Stepwise redesign of an antibody Fv against a 2Fe-2S iron-sulfur cluster-binding protein from Microbulbifer

A flat, mixed protein surface asks several things of a binder at once. The site considered here combined acidic side chains, which call for positive charge, with a greasy helical patch, which calls for aromatic or aliphatic cover, and strand edges whose hydrogen-bonding needs had to be met. The target was a 2Fe-2S iron-sulfur cluster-binding protein from an unclassified Microbulbifer, and the binder was an antibody Fv with one heavy and one light variable domain. All structures and outcomes were computed, not measured; each effect reported rests on an interface score from a structure prediction model. Residues are numbered sequentially along each chain as shown.

Target sequence: MEIQVKTREGESQSIEVESGSNLMQVLSEDFDVAGTCGGSASCGTCHIYLNATWTQILGEQTEDESYMLEALADMVEVRPGSRLACQITLCEEHCGLQLELAPEV

Starting design, heavy and light chains: VH: QVQLQQSGAELVRPGTSVKVSCKASGYTSDKYFMQWIKQRPGQGLEWIGVILFYSGKTDYNANFKGKATLTADKSSSIVYMQLSSLTSDDSAVYFCARPKSNLETYLDYWGQGTTLTVSS VL: DVVMTQTPLSLPVSLGDQASISCSSSQSDDPYLLFPDYHWYLQKPGQSPKLLIYKVSNRASGVPDRFSGSGSGTYFTLKISRVEAEDLGVYFCSQSDGGRNTFGGGTKLEIK

In the starting model, the heavy chain covered the acidic end of the site. Heavy K31 and K57 formed salt bridges with target E92 and E93, Y54 lay against both acids, and F33 covered T53, W54 and I57. Heavy D59 hydrogen-bonded to T53. The light chain met the loop around N51, the P80 turn and the strands holding K6 and Q98, largely through its first and third CDR loops. This design was the first baseline, and every step below was compared with the baseline of its moment.

The first step made one edit, Y to D at position 32 of the light chain, in CDR-L1. The tyrosine had lain across target N51, A52, T55, P80 and G81. Under Y to D, affinity for the target was predicted to hold steady, and the baseline was retained. D32 kept only A52, with a backbone-to-backbone hydrogen bond, while neighboring light P31 gained contact with R79. The broad tyrosine contact was apparently not essential here, perhaps because the new bond offset part of its loss.

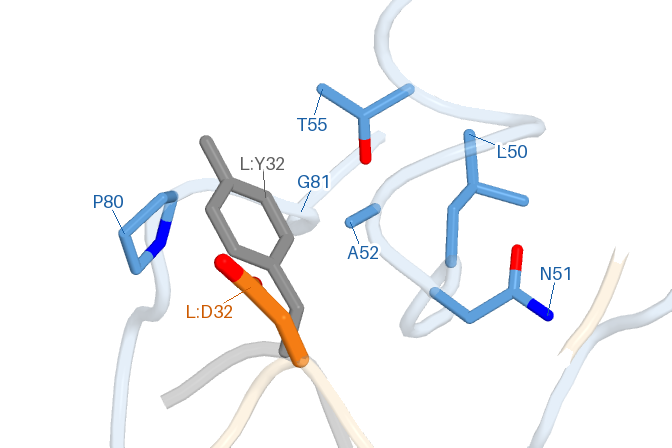
Light chain Y to D at position 32, with the old side chain in gray, the new one in orange and target residues in blue, including N51, A52, T55 and P80. Here and below, any dashes link polar atoms that lie close in one sampled model; only those that persist from model to model count as bonds in the text.

The second step paired Y to H at light position 32 with F to I at light position 35. Y32 made the contacts just described; F35, also in CDR-L1, rested on target K6, Q98 and L99. Under this pair, the affinity of the binder was predicted to move sharply downward, and the baseline stayed. H32 still met N51, A52 and P80, but I35 kept only K6, and heavy F33 lost T53. The smaller, non-aromatic side chain at 35 may have contributed, though the pair was never separated.

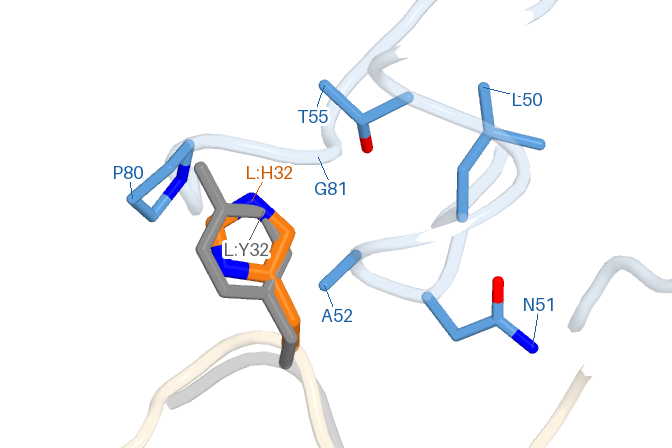
Light chain Y to H at position 32, shown near target N51, A52, T55 and P80.

The third step was D to Y at position 59 of the heavy chain, in CDR-H2. D59 had hydrogen-bonded to target T53 and also touched Q56. Carrying D to Y, the binder was predicted to be a far weaker one than the baseline, which was kept. The model could not place Y59 with confidence, so its contacts cannot be read. A plausible reason is that a bulky ring replaced a small acid that had been suited to polar neighbors.

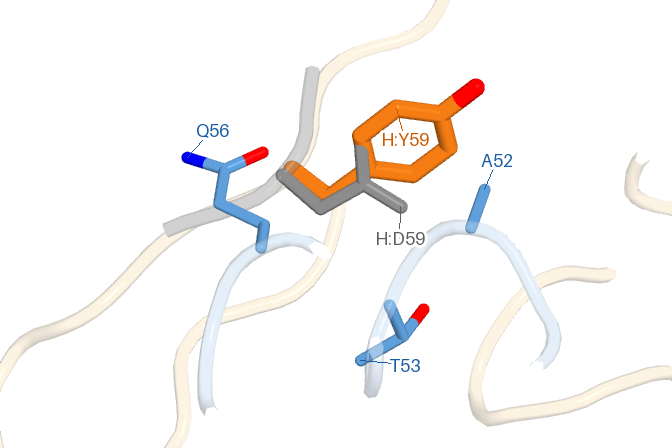
Heavy chain D to Y at position 59, shown near target A52, T53 and Q56.

The fourth step joined P to M at light position 31 with L to D at light position 34. P31 had touched target P80. L34 had been buried among Y49, L50, N51 and E100, while its backbone hydrogen-bonded to K6. Now, when it came to this pair, binding to the target was predicted to get worse, and the baseline was unchanged. M31 still met P80, but D34 was left with only a marginal approach to K6. Contacts from heavy Y54 to E93 and from light D97 to N51 also thinned. A charged acid probably suited this largely greasy position poorly, although the two edits were tested only together.

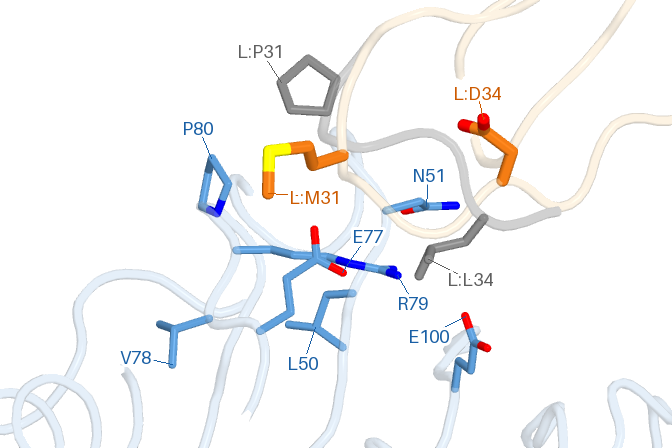
Light chain P to M at position 31 and L to D at position 34, shown near target L50, N51, P80 and E100.

The fifth step was T to S at position 105 of the heavy chain, in CDR-H3. T105 had no lasting contact with the target. Under T to S, affinity for the target was predicted to go up, and this design became the new baseline. S105 did not reach the target either. Instead, the side chain of nearby heavy N102 gained a hydrogen bond to the backbone of C95, while the backbone bonds from heavy L103 to Q4 and from light G98 to Q98 were lost. The new N102 bond fits the gain, but the contacts do not show how the edit produced it.

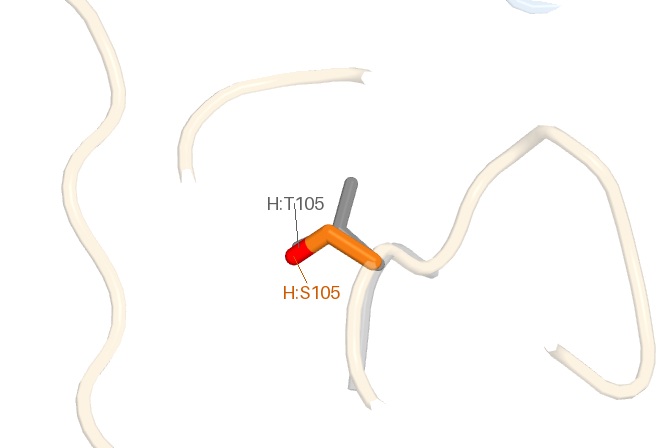
Heavy chain T to S at position 105, with no target residue close enough to be drawn.

The sixth step combined L to E at heavy position 52 with P to R at light position 31. L52, in CDR-H2, had touched target I57 and E93, and P31 had touched P80. Under this pair, the affinity of the binder was predicted to move downward, and the baseline from the fifth step stood. R31 kept P80, whereas E52 lost I57 and sat close to E93. Repulsion between the two acids is the likely reason, with the caveat that R31 arrived at the same time.

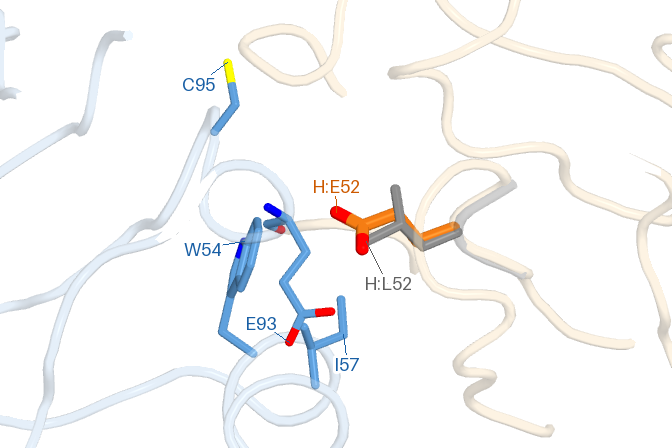
Heavy chain L to E at position 52, shown near target W54, I57, E93 and C95.

The seventh step was G to N at position 98 of the light chain, in CDR-L3. G98 had only grazed target N51, T53 and Q98. Carrying G to N, the binder was predicted to be a weaker one than the baseline, which was retained. N98 gained a hydrogen bond and closer contact with Q98, but the backbone bond from the next residue, light G99, to T53 disappeared. The added side chain may have disturbed a tight stretch of loop, so that one polar contact was bought at the price of another.

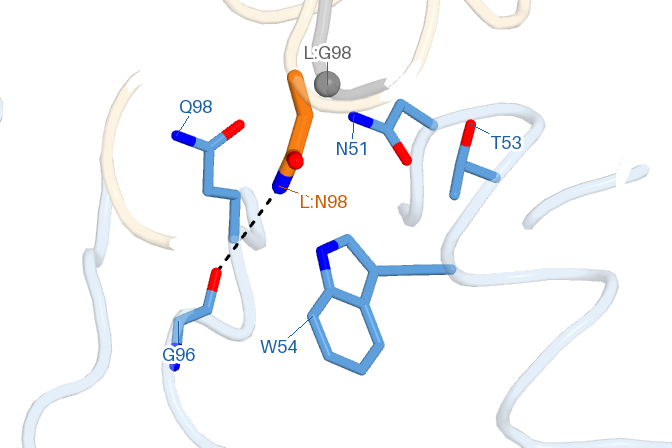
Light chain G to N at position 98, shown near target N51, T53, W54 and Q98.

The eighth step paired L to Y at light position 34 with R to V at light position 100. L34 held the contacts described in the fourth step, and R100, in CDR-L3, lay against target A52. Now, when it came to this pair, binding to the target was predicted to get much worse, and the baseline did not change. Y34 found no lasting contact, and V100 came only marginally near T53. Light L33 picked up Y49 and L50, and heavy S55 gained a hydrogen bond to E93, but several heavy-chain contacts with E92 and E93 were lost. Tyrosine was probably too large for the space leucine had filled, though the share owed to V100 is unknown.

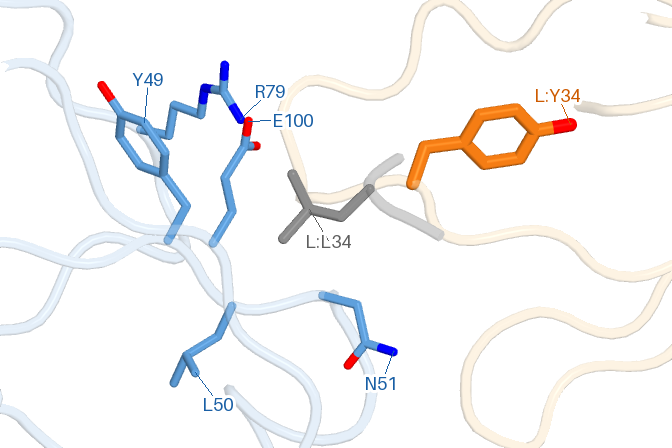
Light chain L to Y at position 34, shown near target Y49, L50, N51 and E100.

The ninth step was F to I at position 33 of the heavy chain, in CDR-H1. F33 had covered target T53, W54 and I57. Under F to I, affinity for the target was predicted to go down, and the baseline was kept. I33 held none of those three contacts, and heavy L52 and K57 each lost packing against E93. The smaller side chain, lacking an aromatic face, probably could not cover the patch around W54.

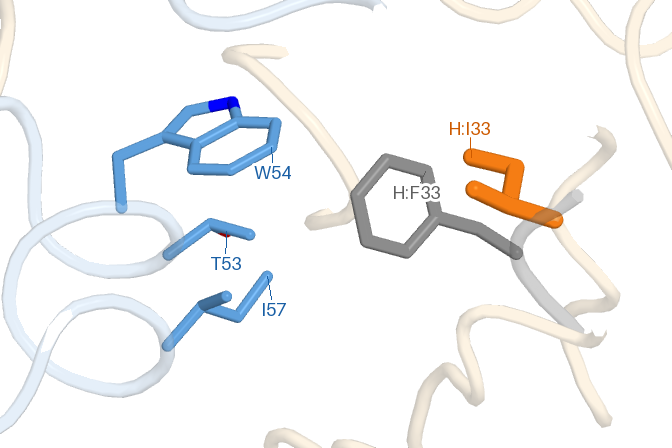
Heavy chain F to I at position 33, shown near target T53, W54 and I57.

The tenth step joined L to N at heavy position 52 with L to I at light position 34. Heavy L52 had touched target I57 and E93; light L34 had sat among Y49, L50, N51 and E100, with its backbone bonded to K6. Under this pair, the affinity of the binder was predicted to move upward, and the design became the new baseline. The N52 side chain formed a hydrogen bond to the backbone of E93, while I34 kept every leucine contact and added L99. Heavy K57 lost its bond to the backbone of I57. A polar, uncharged side chain beside E93 probably helped, but this step alone could not divide the credit.

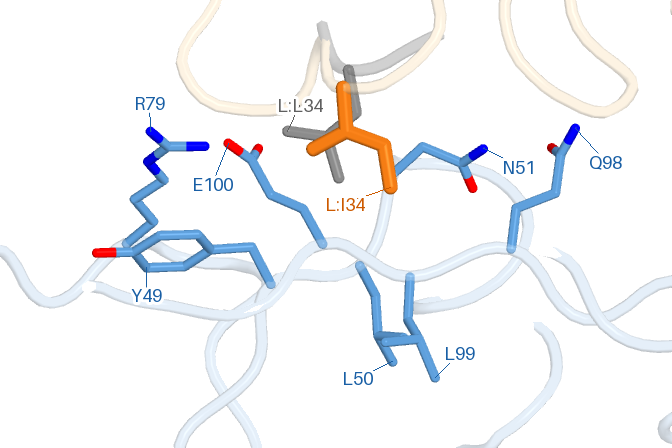
Light chain L to I at position 34, shown near target Y49, L50, N51, L99 and E100.

The eleventh step returned light position 34 from I to L and added N to S at light position 101, in CDR-L3. I34 had the contacts just listed, and N101 had none that lasted. Carrying this pair, the binder was predicted to be no different from the baseline, which stayed. L34 lost only L99, and S101 remained clear of the target. Heavy D59 lost its contacts with T53, without a visible penalty. Isoleucine and leucine, alike in size and greasiness, seemed nearly interchangeable here, unless S101 masked a difference.

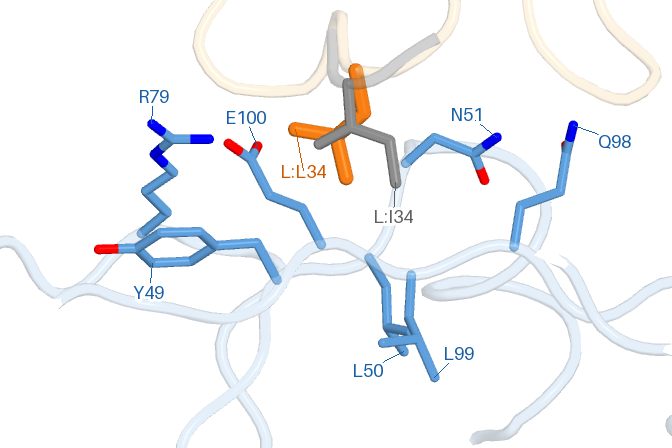
Light chain I to L at position 34, shown near target Y49, L50, N51, L99 and E100.

The twelfth step was S to T at position 101 of the heavy chain, in CDR-H3, where S101 had no lasting target contact. Now, when it came to S to T, binding to the target was predicted to stay where it was, and the baseline was retained. T101 made no lasting contact either, which fits a small change away from the interface.

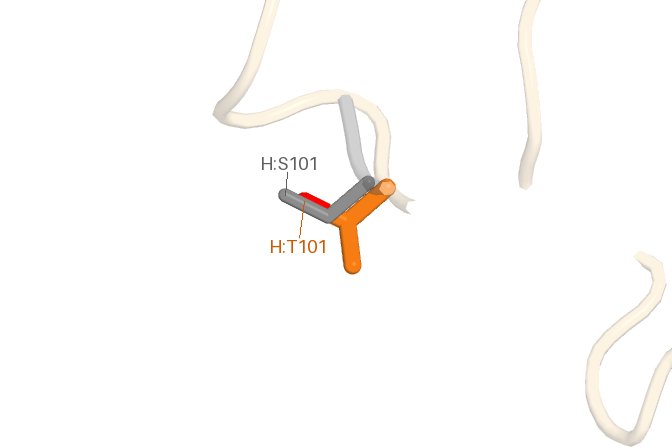
Heavy chain S to T at position 101, with no target residue close enough to be drawn.

The thirteenth step paired N to Y at heavy position 52 with I to L at light position 34. N52 had bonded to the backbone of target E93, and I34 had filled its greasy site. Under this pair, affinity for the target was predicted to go down, and the baseline stood. Y52 kept the bond to E93 and added contact with I57, so the listed contacts do not explain the loss. Since the same light-chain edit had been close to neutral in the eleventh step, the bulkier Y52 is the likelier cause.

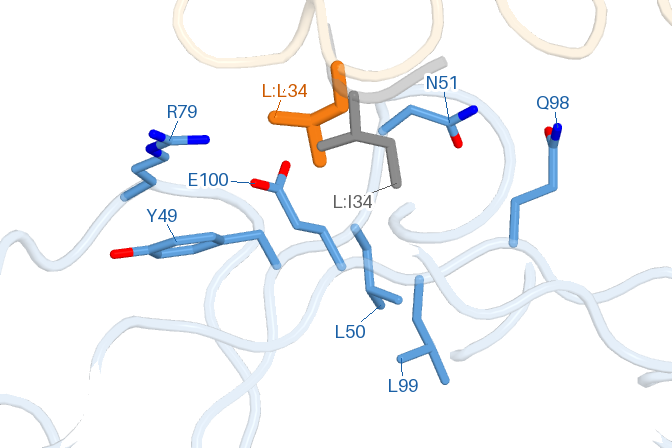
Light chain I to L at position 34, shown near target Y49, L50, N51, L99 and E100.

The fourteenth step was G to D at position 98 of the light chain, where glycine had only grazed target N51, T53 and Q98. Under G to D, the affinity of the binder was predicted to move far downward, and the baseline was kept. D98 could not be placed with confidence. As with asparagine, a side chain was added where glycine had none, and here it also brought a charge.

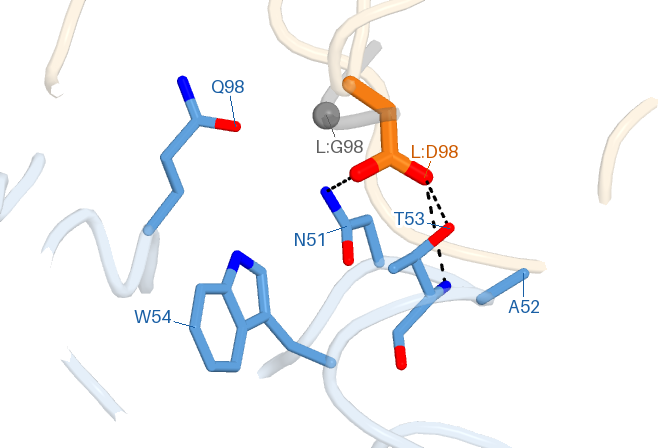
Light chain G to D at position 98, shown near target N51, A52, T53 and Q98.

The fifteenth step combined I to M at light position 34 with R to Q at light position 100. I34 held its usual contacts, and R100 lay against target A52. Carrying this pair, the binder was predicted to be weaker than the baseline, which was unchanged. M34 lost only L99, while Q100 merely skimmed A52 and T53. Heavy F33 and light G99 also lost contacts with T53, as did light D97 with N51. The shorter, uncharged Q100 may have given weaker cover, but the pair leaves this open.

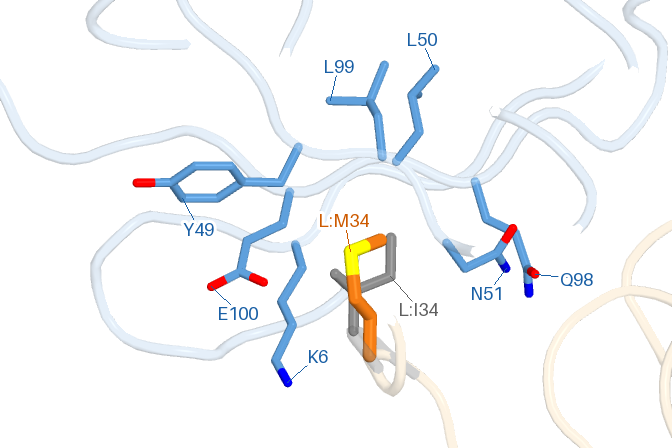
Light chain I to M at position 34, shown near target K6, Y49, L50, N51 and L99.

The best design was therefore that of the tenth step, carrying T to S at heavy position 105, L to N at heavy position 52 and L to I at light position 34. It was predicted to bind far more strongly than the starting design.

Final design, heavy and light chains: VH: QVQLQQSGAELVRPGTSVKVSCKASGYTSDKYFMQWIKQRPGQGLEWIGVINFYSGKTDYNANFKGKATLTADKSSSIVYMQLSSLTSDDSAVYFCARPKSNLESYLDYWGQGTTLTVSS VL: DVVMTQTPLSLPVSLGDQASISCSSSQSDDPYLIFPDYHWYLQKPGQSPKLLIYKVSNRASGVPDRFSGSGSGTYFTLKISRVEAEDLGVYFCSQSDGGRNTFGGGTKLEIK

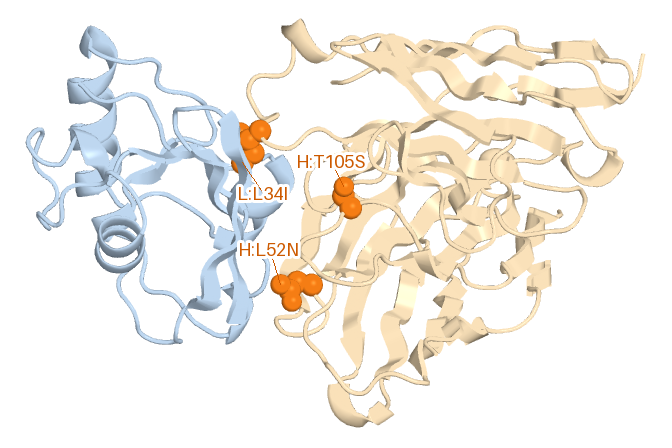
The whole final complex, with the target in pale blue, the binder in pale orange and the side chains that differ from the start as orange spheres.

Taken together, the predictions favor a binder that meets the acidic end of this target with positive charge and modest polar groups. Heavy K31 and K57 paired with E92 and E93 in the final model, though neither was varied. At heavy position 52, asparagine was in the best design, while glutamate and tyrosine appeared only in weaker pairs; a second acid beside E93 is best avoided. Heavy position 33 favors an aromatic side chain over T53, W54 and I57, and heavy position 59 favors a small acid near T53 over a bulky ring.

On the light chain, position 34 favors leucine or isoleucine among Y49, L50 and N51. Aspartate and tyrosine there came with losses, as did methionine, each time alongside another edit. Position 98 favors glycine, since both side chains tried there alone were predicted to weaken binding. Arginine at position 100 is the safer choice, but its two replacements were never tested alone. Position 32 tolerated aspartate despite the lost tyrosine contacts, and position 31 remains unresolved. Finally, the gain at heavy position 105 suggests that residues without target contact can still matter, by way of their neighbors.